# Tuning a minibinder against RsmD

The target was RsmD, the bacterial enzyme that methylates guanine 966 of 16S rRNA. The site considered here was a surface made mostly of loops and short stretches of helix, with a mix of charged and uncharged residues.

Target sequence: MRVIAGTYGGRTLKAPPGANTRPTSDRVRESLFSILGDRIDEARVLDLFAGSGALGLEALSRGATDVTFVDDNRGAITAIKGNLAALKATAQVRQTDALKFLHAASAGGAQYDLVFLDPPYRLAERLAPPLSEALPAVLAPGAVAVAESDRRAPLALDLPLKDERRYGDTLIRIYGP

Starting binder sequence: MTEEQRARRRKLRPRRENAQRSLRIARRKVAKSPGDEEYRKRLAEIEEVLELYERLLAELAAQ

Folding the sequences together gives this model.
């Protein structure tokens, strides 16, 4: 996988060791970022189940102001830090549970313009209710939350749905606050 | 002002500041592309949210 466009366009990204071998395809990422358009400019981005950081790194490459990467897996954190170092890029990287992060961010008054939600597919249904409860507090006005899931077990948030796209077995939903 | 009212103000002020930031960005995008319906919709949504926070903070100040 690679960064598609922007400052780091064409640069190869490392995946976490032992990670799922079906990352979001370059085609799906390209389509998603075309839909997001200039929402990326000056955005404060949260990549909440970051994995390799491909989504957050693409946003950073395209002009996001800040990216915070969150993943509870040590291998993911190592991959994100390695990718940042290879790109000579800086961002916040947090090894913690996603819901724990959201509650701490909310208590501190932090808000984001763009939130990526790509949890492990088996967890999507279980995570949807607590994510729906926690996300509104951290979504800035005009923000969107982008949920990636398997179409057979969608990440169905209780938030206003703005757009939905399907790419084979991959379902992308874009929610507003 | 009561402690409950002070706590509510502490939560509302950062949200107003975030909305003001979003408004500045949205206005620049509308100015660069005045015919873009999506930008105008985003701007209107942000204006509604900011108006709400301004009203709630004004109500607290009047108490």

Every structure and binding verdict below was computed, and none was tested experimentally. The 63-residue starting binder had no reliable predicted pose. Each candidate was built from, and compared with, the best design so far, called the incumbent. All replacements were in the binder.

## Candidate 1: R15I/R28Y/E45S

With R15I/R28Y/E45S in place, predicted binding was weaker than for the incumbent. Two arginines in helix 1 and a glutamate in helix 2 lost their charges together. Neither design docked convincingly, so no contact or single replacement could be blamed.

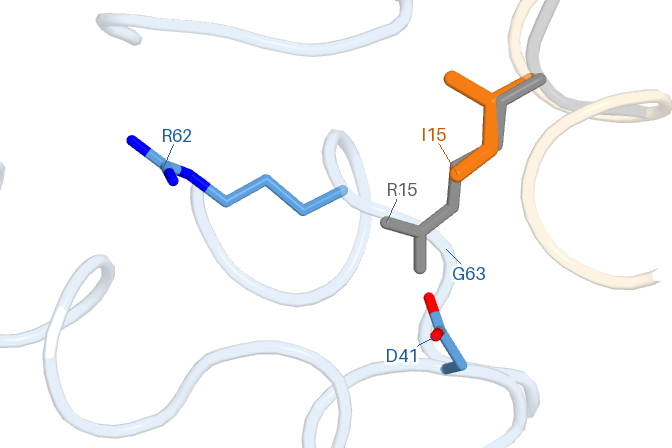
R15I near target D41, R62 and G63, with the old binder overlaid on the new pose, the old side chain gray, the new one orange and target residues blue. These views use one predicted model apiece and draw its polar contacts as dashes; a bond that most other predictions lack is treated as absent in the text.

## Candidate 2: S22E

Relative to the incumbent, S22E was predicted to bind worse. It put a longer, acidic side chain into helix 1, but the pose remained uncertain and offered no explanation.

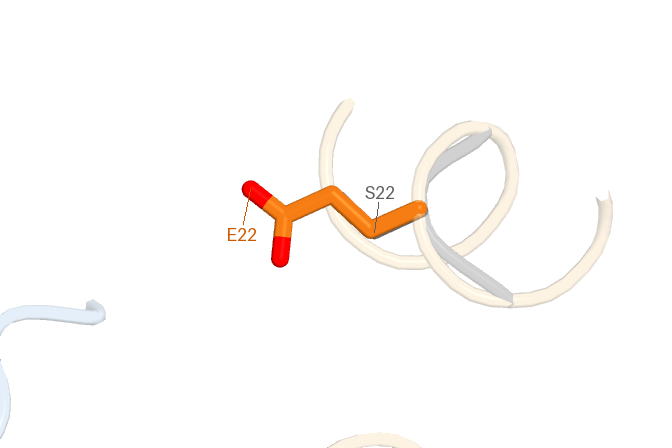
S22E, with the old binder overlaid on the new pose and no target residue close enough to draw.

## Candidate 3: A19L/S22T/Y39H

The A19L/S22T/Y39H combination decreased the binder's computed affinity. It added bulk at two helix 1 positions and exchanged a ring in helix 2. Again there was no dependable pose to interpret.

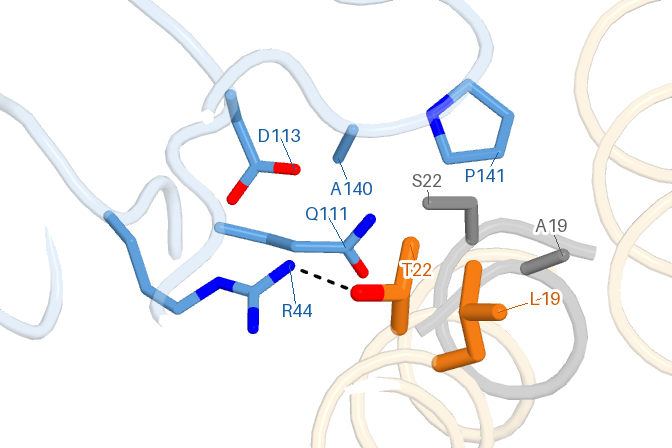
S22T and A19L, shown with target R44, Q111, D113, A140 and P141.

## Candidate 4: K29L

With K29L, modelled binding was weaker than the incumbent's. Helix 1 traded a positive charge for a hydrophobic group, and the binder still had no settled placement that could reveal why this hurt.

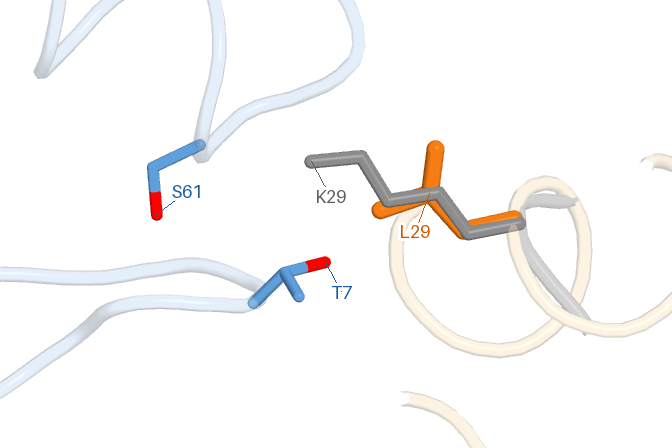
K29L near target T7 and S61, with the old binder overlaid on the new pose.

## Candidate 5: Y39K

Compared with the incumbent, Y39K was expected to bind far better. A credible pose appeared, in which the new lysine on helix 2 formed a salt bridge with target D38. Tyrosine could not offer that charge pairing, which plausibly helped anchor the binder. This candidate became the incumbent.

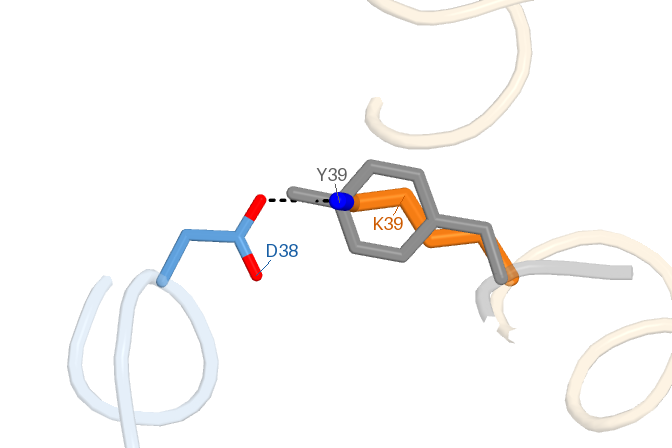
Y39K beside target D38.

## Candidate 6: S22L

S22L lowered the predicted affinity. The serine had hydrogen-bonded to the backbone of target P141, whereas leucine could only rest against that residue, and the pose shifted.

Binder P14, R15 and R42 gained contacts, but binder N18 no longer packed against target Q111, and binder K29 lost its hydrogen bond to the target D41 backbone. The extra bulk may have kept helix 1 from seating as before.

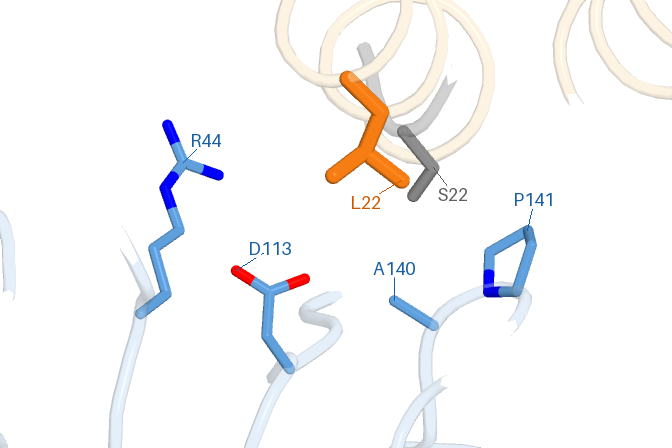
S22L among target R44, D113, A140 and P141.

## Candidate 7: P14G/N18S/R21Y

With P14G/N18S/R21Y in helix 1, computed binding was far stronger than for the incumbent. Binder R21 had formed a salt bridge with target D113, but also lay against the like-charged target R44. Tyrosine gave up the bridge and removed that repulsion. It packed against target R44 and T65, hydrogen-bonded to T65, and kept a hydrogen bond to the target E42 backbone.

Binder N18 had hydrogen-bonded to target R44, Q111 and the G109 backbone. Serine bonded only to R44, now through its own backbone as well, and still packed against Q111. Glycine at 14, like proline, merely grazed the target.

Nearby, binder R15 settled against target G109 and Q111, adding a backbone hydrogen bond with G109. Binder S22 and K29 lost their bonds to the target backbone. This candidate could not apportion credit among the three replacements, and all were carried forward.

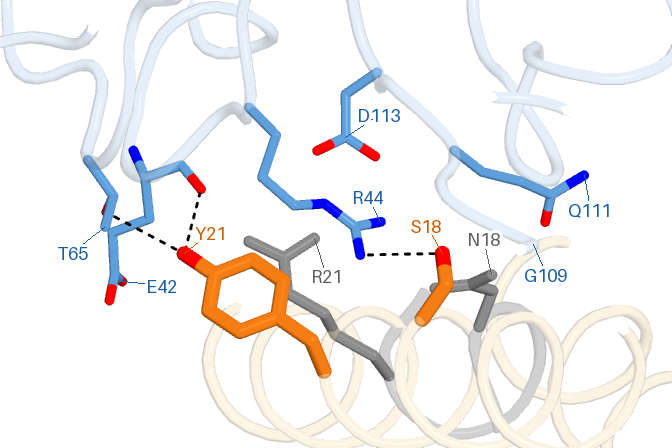
R21Y and N18S, shown with target E42, R44, T65, G109, Q111 and D113.

## Candidate 8: S22Q

Against the incumbent, S22Q was predicted to bind far worse. Binder S22 now hydrogen-bonded to target R44, and with glutamine there the model no longer gave a trustworthy pose. Glutamine can form hydrogen bonds too, so, taken with the leucine result, size was the likelier problem.

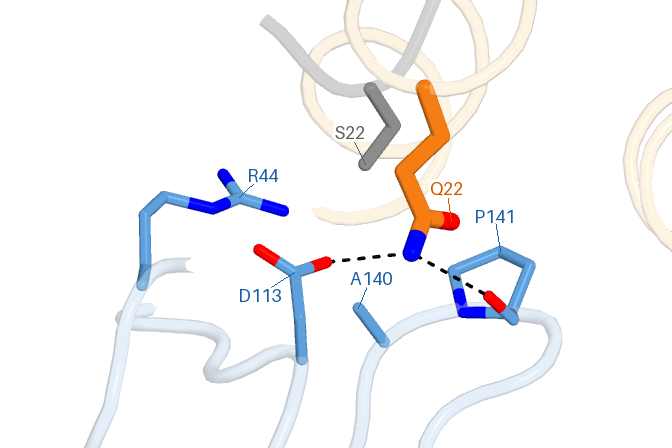
S22Q with target R44, D113, A140 and P141.

## Candidate 9: I25V

The I25V replacement increased modelled affinity. Both side chains packed against target E42 from helix 1, but with valine, binder K29 regained its hydrogen bond to the target D41 backbone. Losing one carbon may have let this part of the helix fit more snugly. Valine was kept.

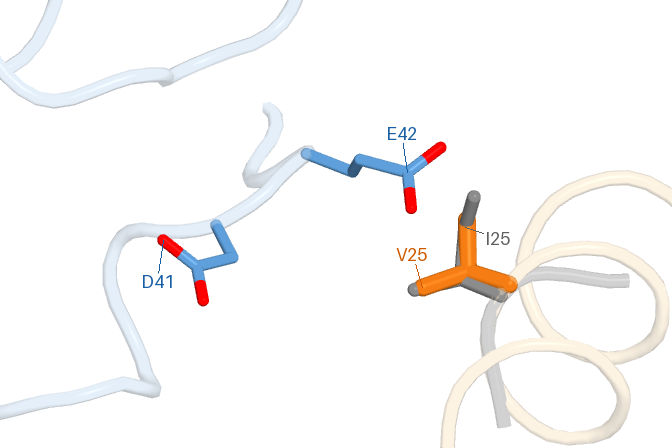
I25V next to target D41 and E42.

## Candidate 10: Y21R

With Y21R, expected binding was weaker than the incumbent's. Arginine found a salt bridge with target D66 and still packed against target R44, but this brought two positive charges together. Tyrosine's contacts with target T65 and the E42 backbone disappeared, and a new contact between binder V49 and target P141 did not compensate. This reversal isolated a benefit from Y21.

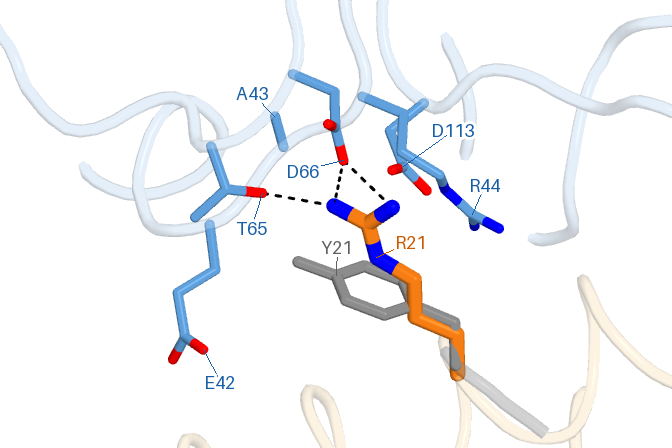
Y21R amid target E42, A43, R44, T65, D66 and D113.

## Candidate 11: Y21L

Relative to the incumbent, Y21L bound far worse in the model. Leucine only brushed target R44 and preserved neither of tyrosine's hydrogen bonds. Binder R42 also came close to the like-charged target R39. Hydrophobicity alone apparently could not replace the ring's reach and polar tip.

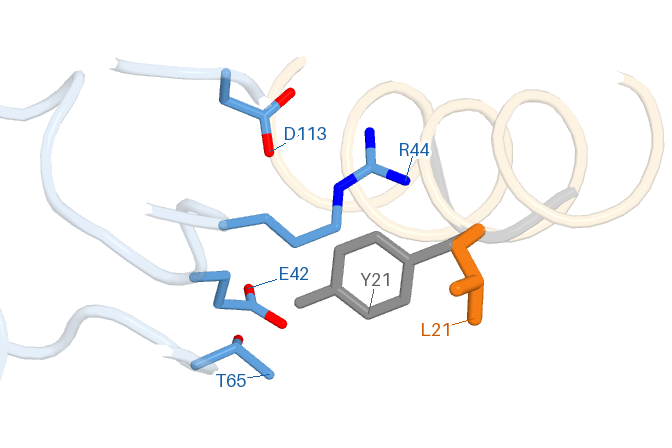
Y21L with target E42, R44, T65 and D113.

## Candidate 12: R42K

R42K left predicted affinity essentially unchanged. On helix 2, arginine had packed against target P141 and G142, and lysine touched them more lightly. Neither formed a salt bridge there, suggesting that the choice of charged tip mattered little. The incumbent stayed.

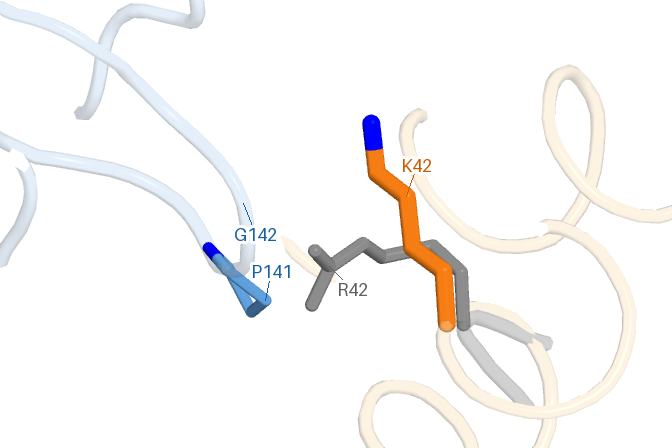
R42K beside target P141 and G142.

## Candidate 13: R42L

With R42L, computed binding was stronger than for the incumbent. Leucine packed against the same target residues, P141 and G142, so the contacts alone did not explain the gain. A nonpolar side chain probably suited this uncharged loop better than arginine or lysine, whose charges are costly to shield from water. The replacement was carried forward.

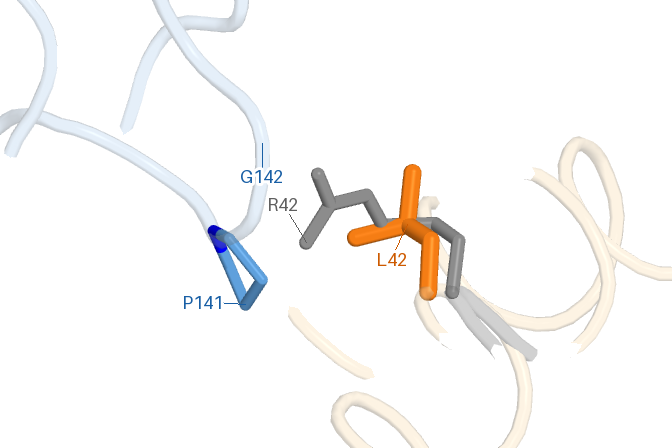
R42L beside target P141 and G142.

## Candidate 14: Y21D

Compared with the incumbent, Y21D was expected to bind far worse. An acid might seem a natural partner for target R44, but aspartate hardly reached it and formed no salt bridge. Tyrosine's packing and its bonds to target E42 and T65 were lost. As with leucine, the side chain was probably too short.

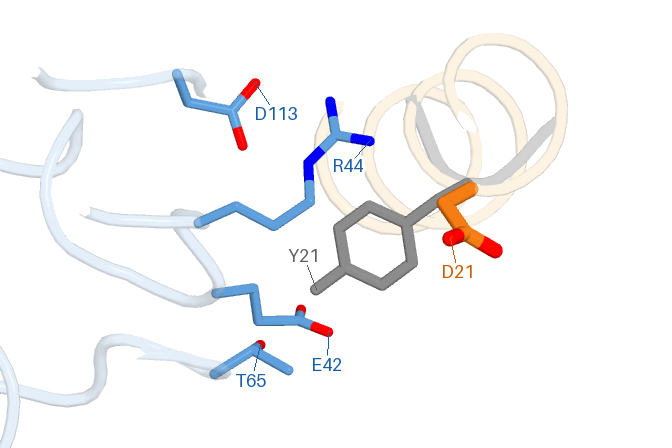
Y21D with target E42, R44, T65 and D113.

## Candidate 15: Y21R

Y21R, now alongside binder L42, again decreased predicted affinity. Arginine once more exchanged tyrosine's hydrogen bonds for a salt bridge with target D66 and an uneasy contact with target R44. Its length may explain why it cost less than leucine or aspartate.

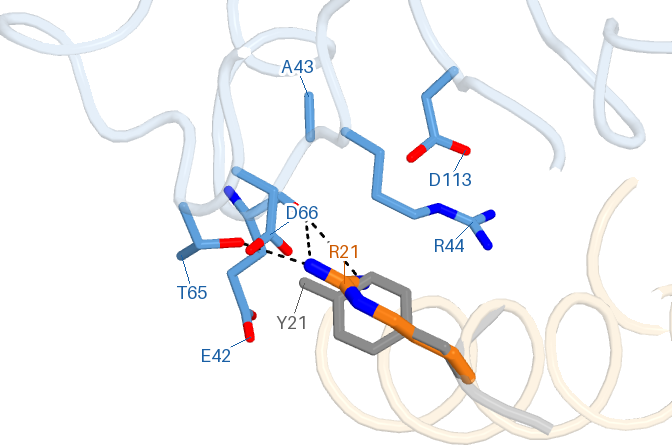
Y21R among target E42, A43, R44, T65, D66 and D113.

## Candidate 16: R28K

With R28K, modelled binding was about the same as the incumbent's. Both side chains formed a salt bridge from helix 1 to target E42, so either positive group seemed adequate. Binder K29 stopped packing against target D41, and binder E45 against target P141, at no evident cost. Arginine remained.

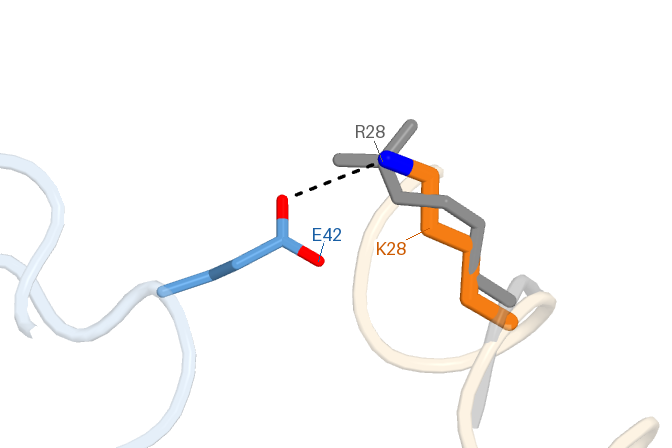
R28K beside target E42.

## Candidate 17: V25N

Relative to the incumbent, V25N was predicted to bind worse. Valine had packed against target E42, while asparagine only skimmed target D41 and E42. Binder E45 also lost its packing against target P141. Despite the acidic neighbours, this position seemed to favor a compact nonpolar group over a polar amide.

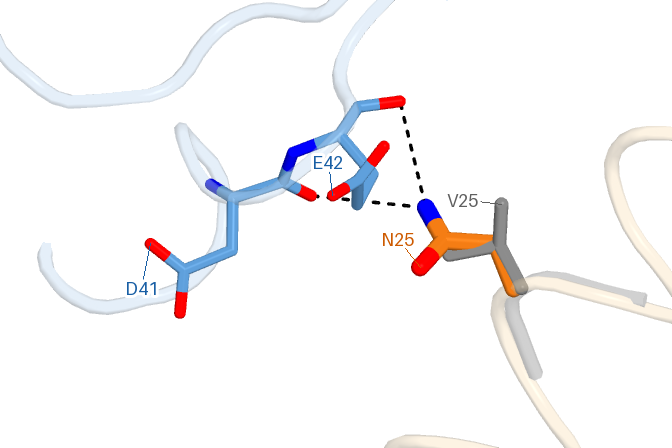
V25N next to target D41 and E42.

## The resulting design

The best design was candidate 13, carrying P14G/N18S/R21Y/I25V/Y39K/R42L. It had a confidently modelled interface and was predicted to bind far better than the starting binder.

Final binder sequence: MTEEQRARRRKLRGRRESAQYSLRVARRKVAKSPGDEEKRKLLAEIEEVLELYERLLAELAAQ

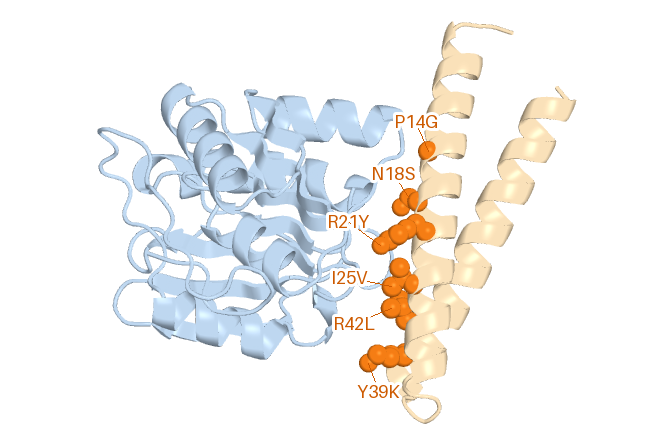
The final complex, with the target pale blue, the binder pale orange and side chains differing from the start shown as orange spheres.

## What the predictions favored at this site

Around target R44, the predictions favored tyrosine at binder position 21, where it combined packing with hydrogen bonds to target T65 and the E42 backbone. Serines at binder 18 and 22 hydrogen-bonded to R44, although S18 was never tested alone. Binder K11 and R15 extended the interface over target A107, G109, Q111 and A137.

The target's acidic patch favored a lysine at binder 39 for D38, and either arginine or lysine at binder 28 for E42. Valine at binder 25 packed against E42, while binder K29 bonded to the backbone of D38 and D41. The target's P141 and G142 loop favored leucine at binder 42, with binder E45 and I46 also resting on P141.

The predictions argued against enlarging binder position 22, putting a polar amide at 25, or giving 21 either a shorter side chain or a positive charge beside target R44.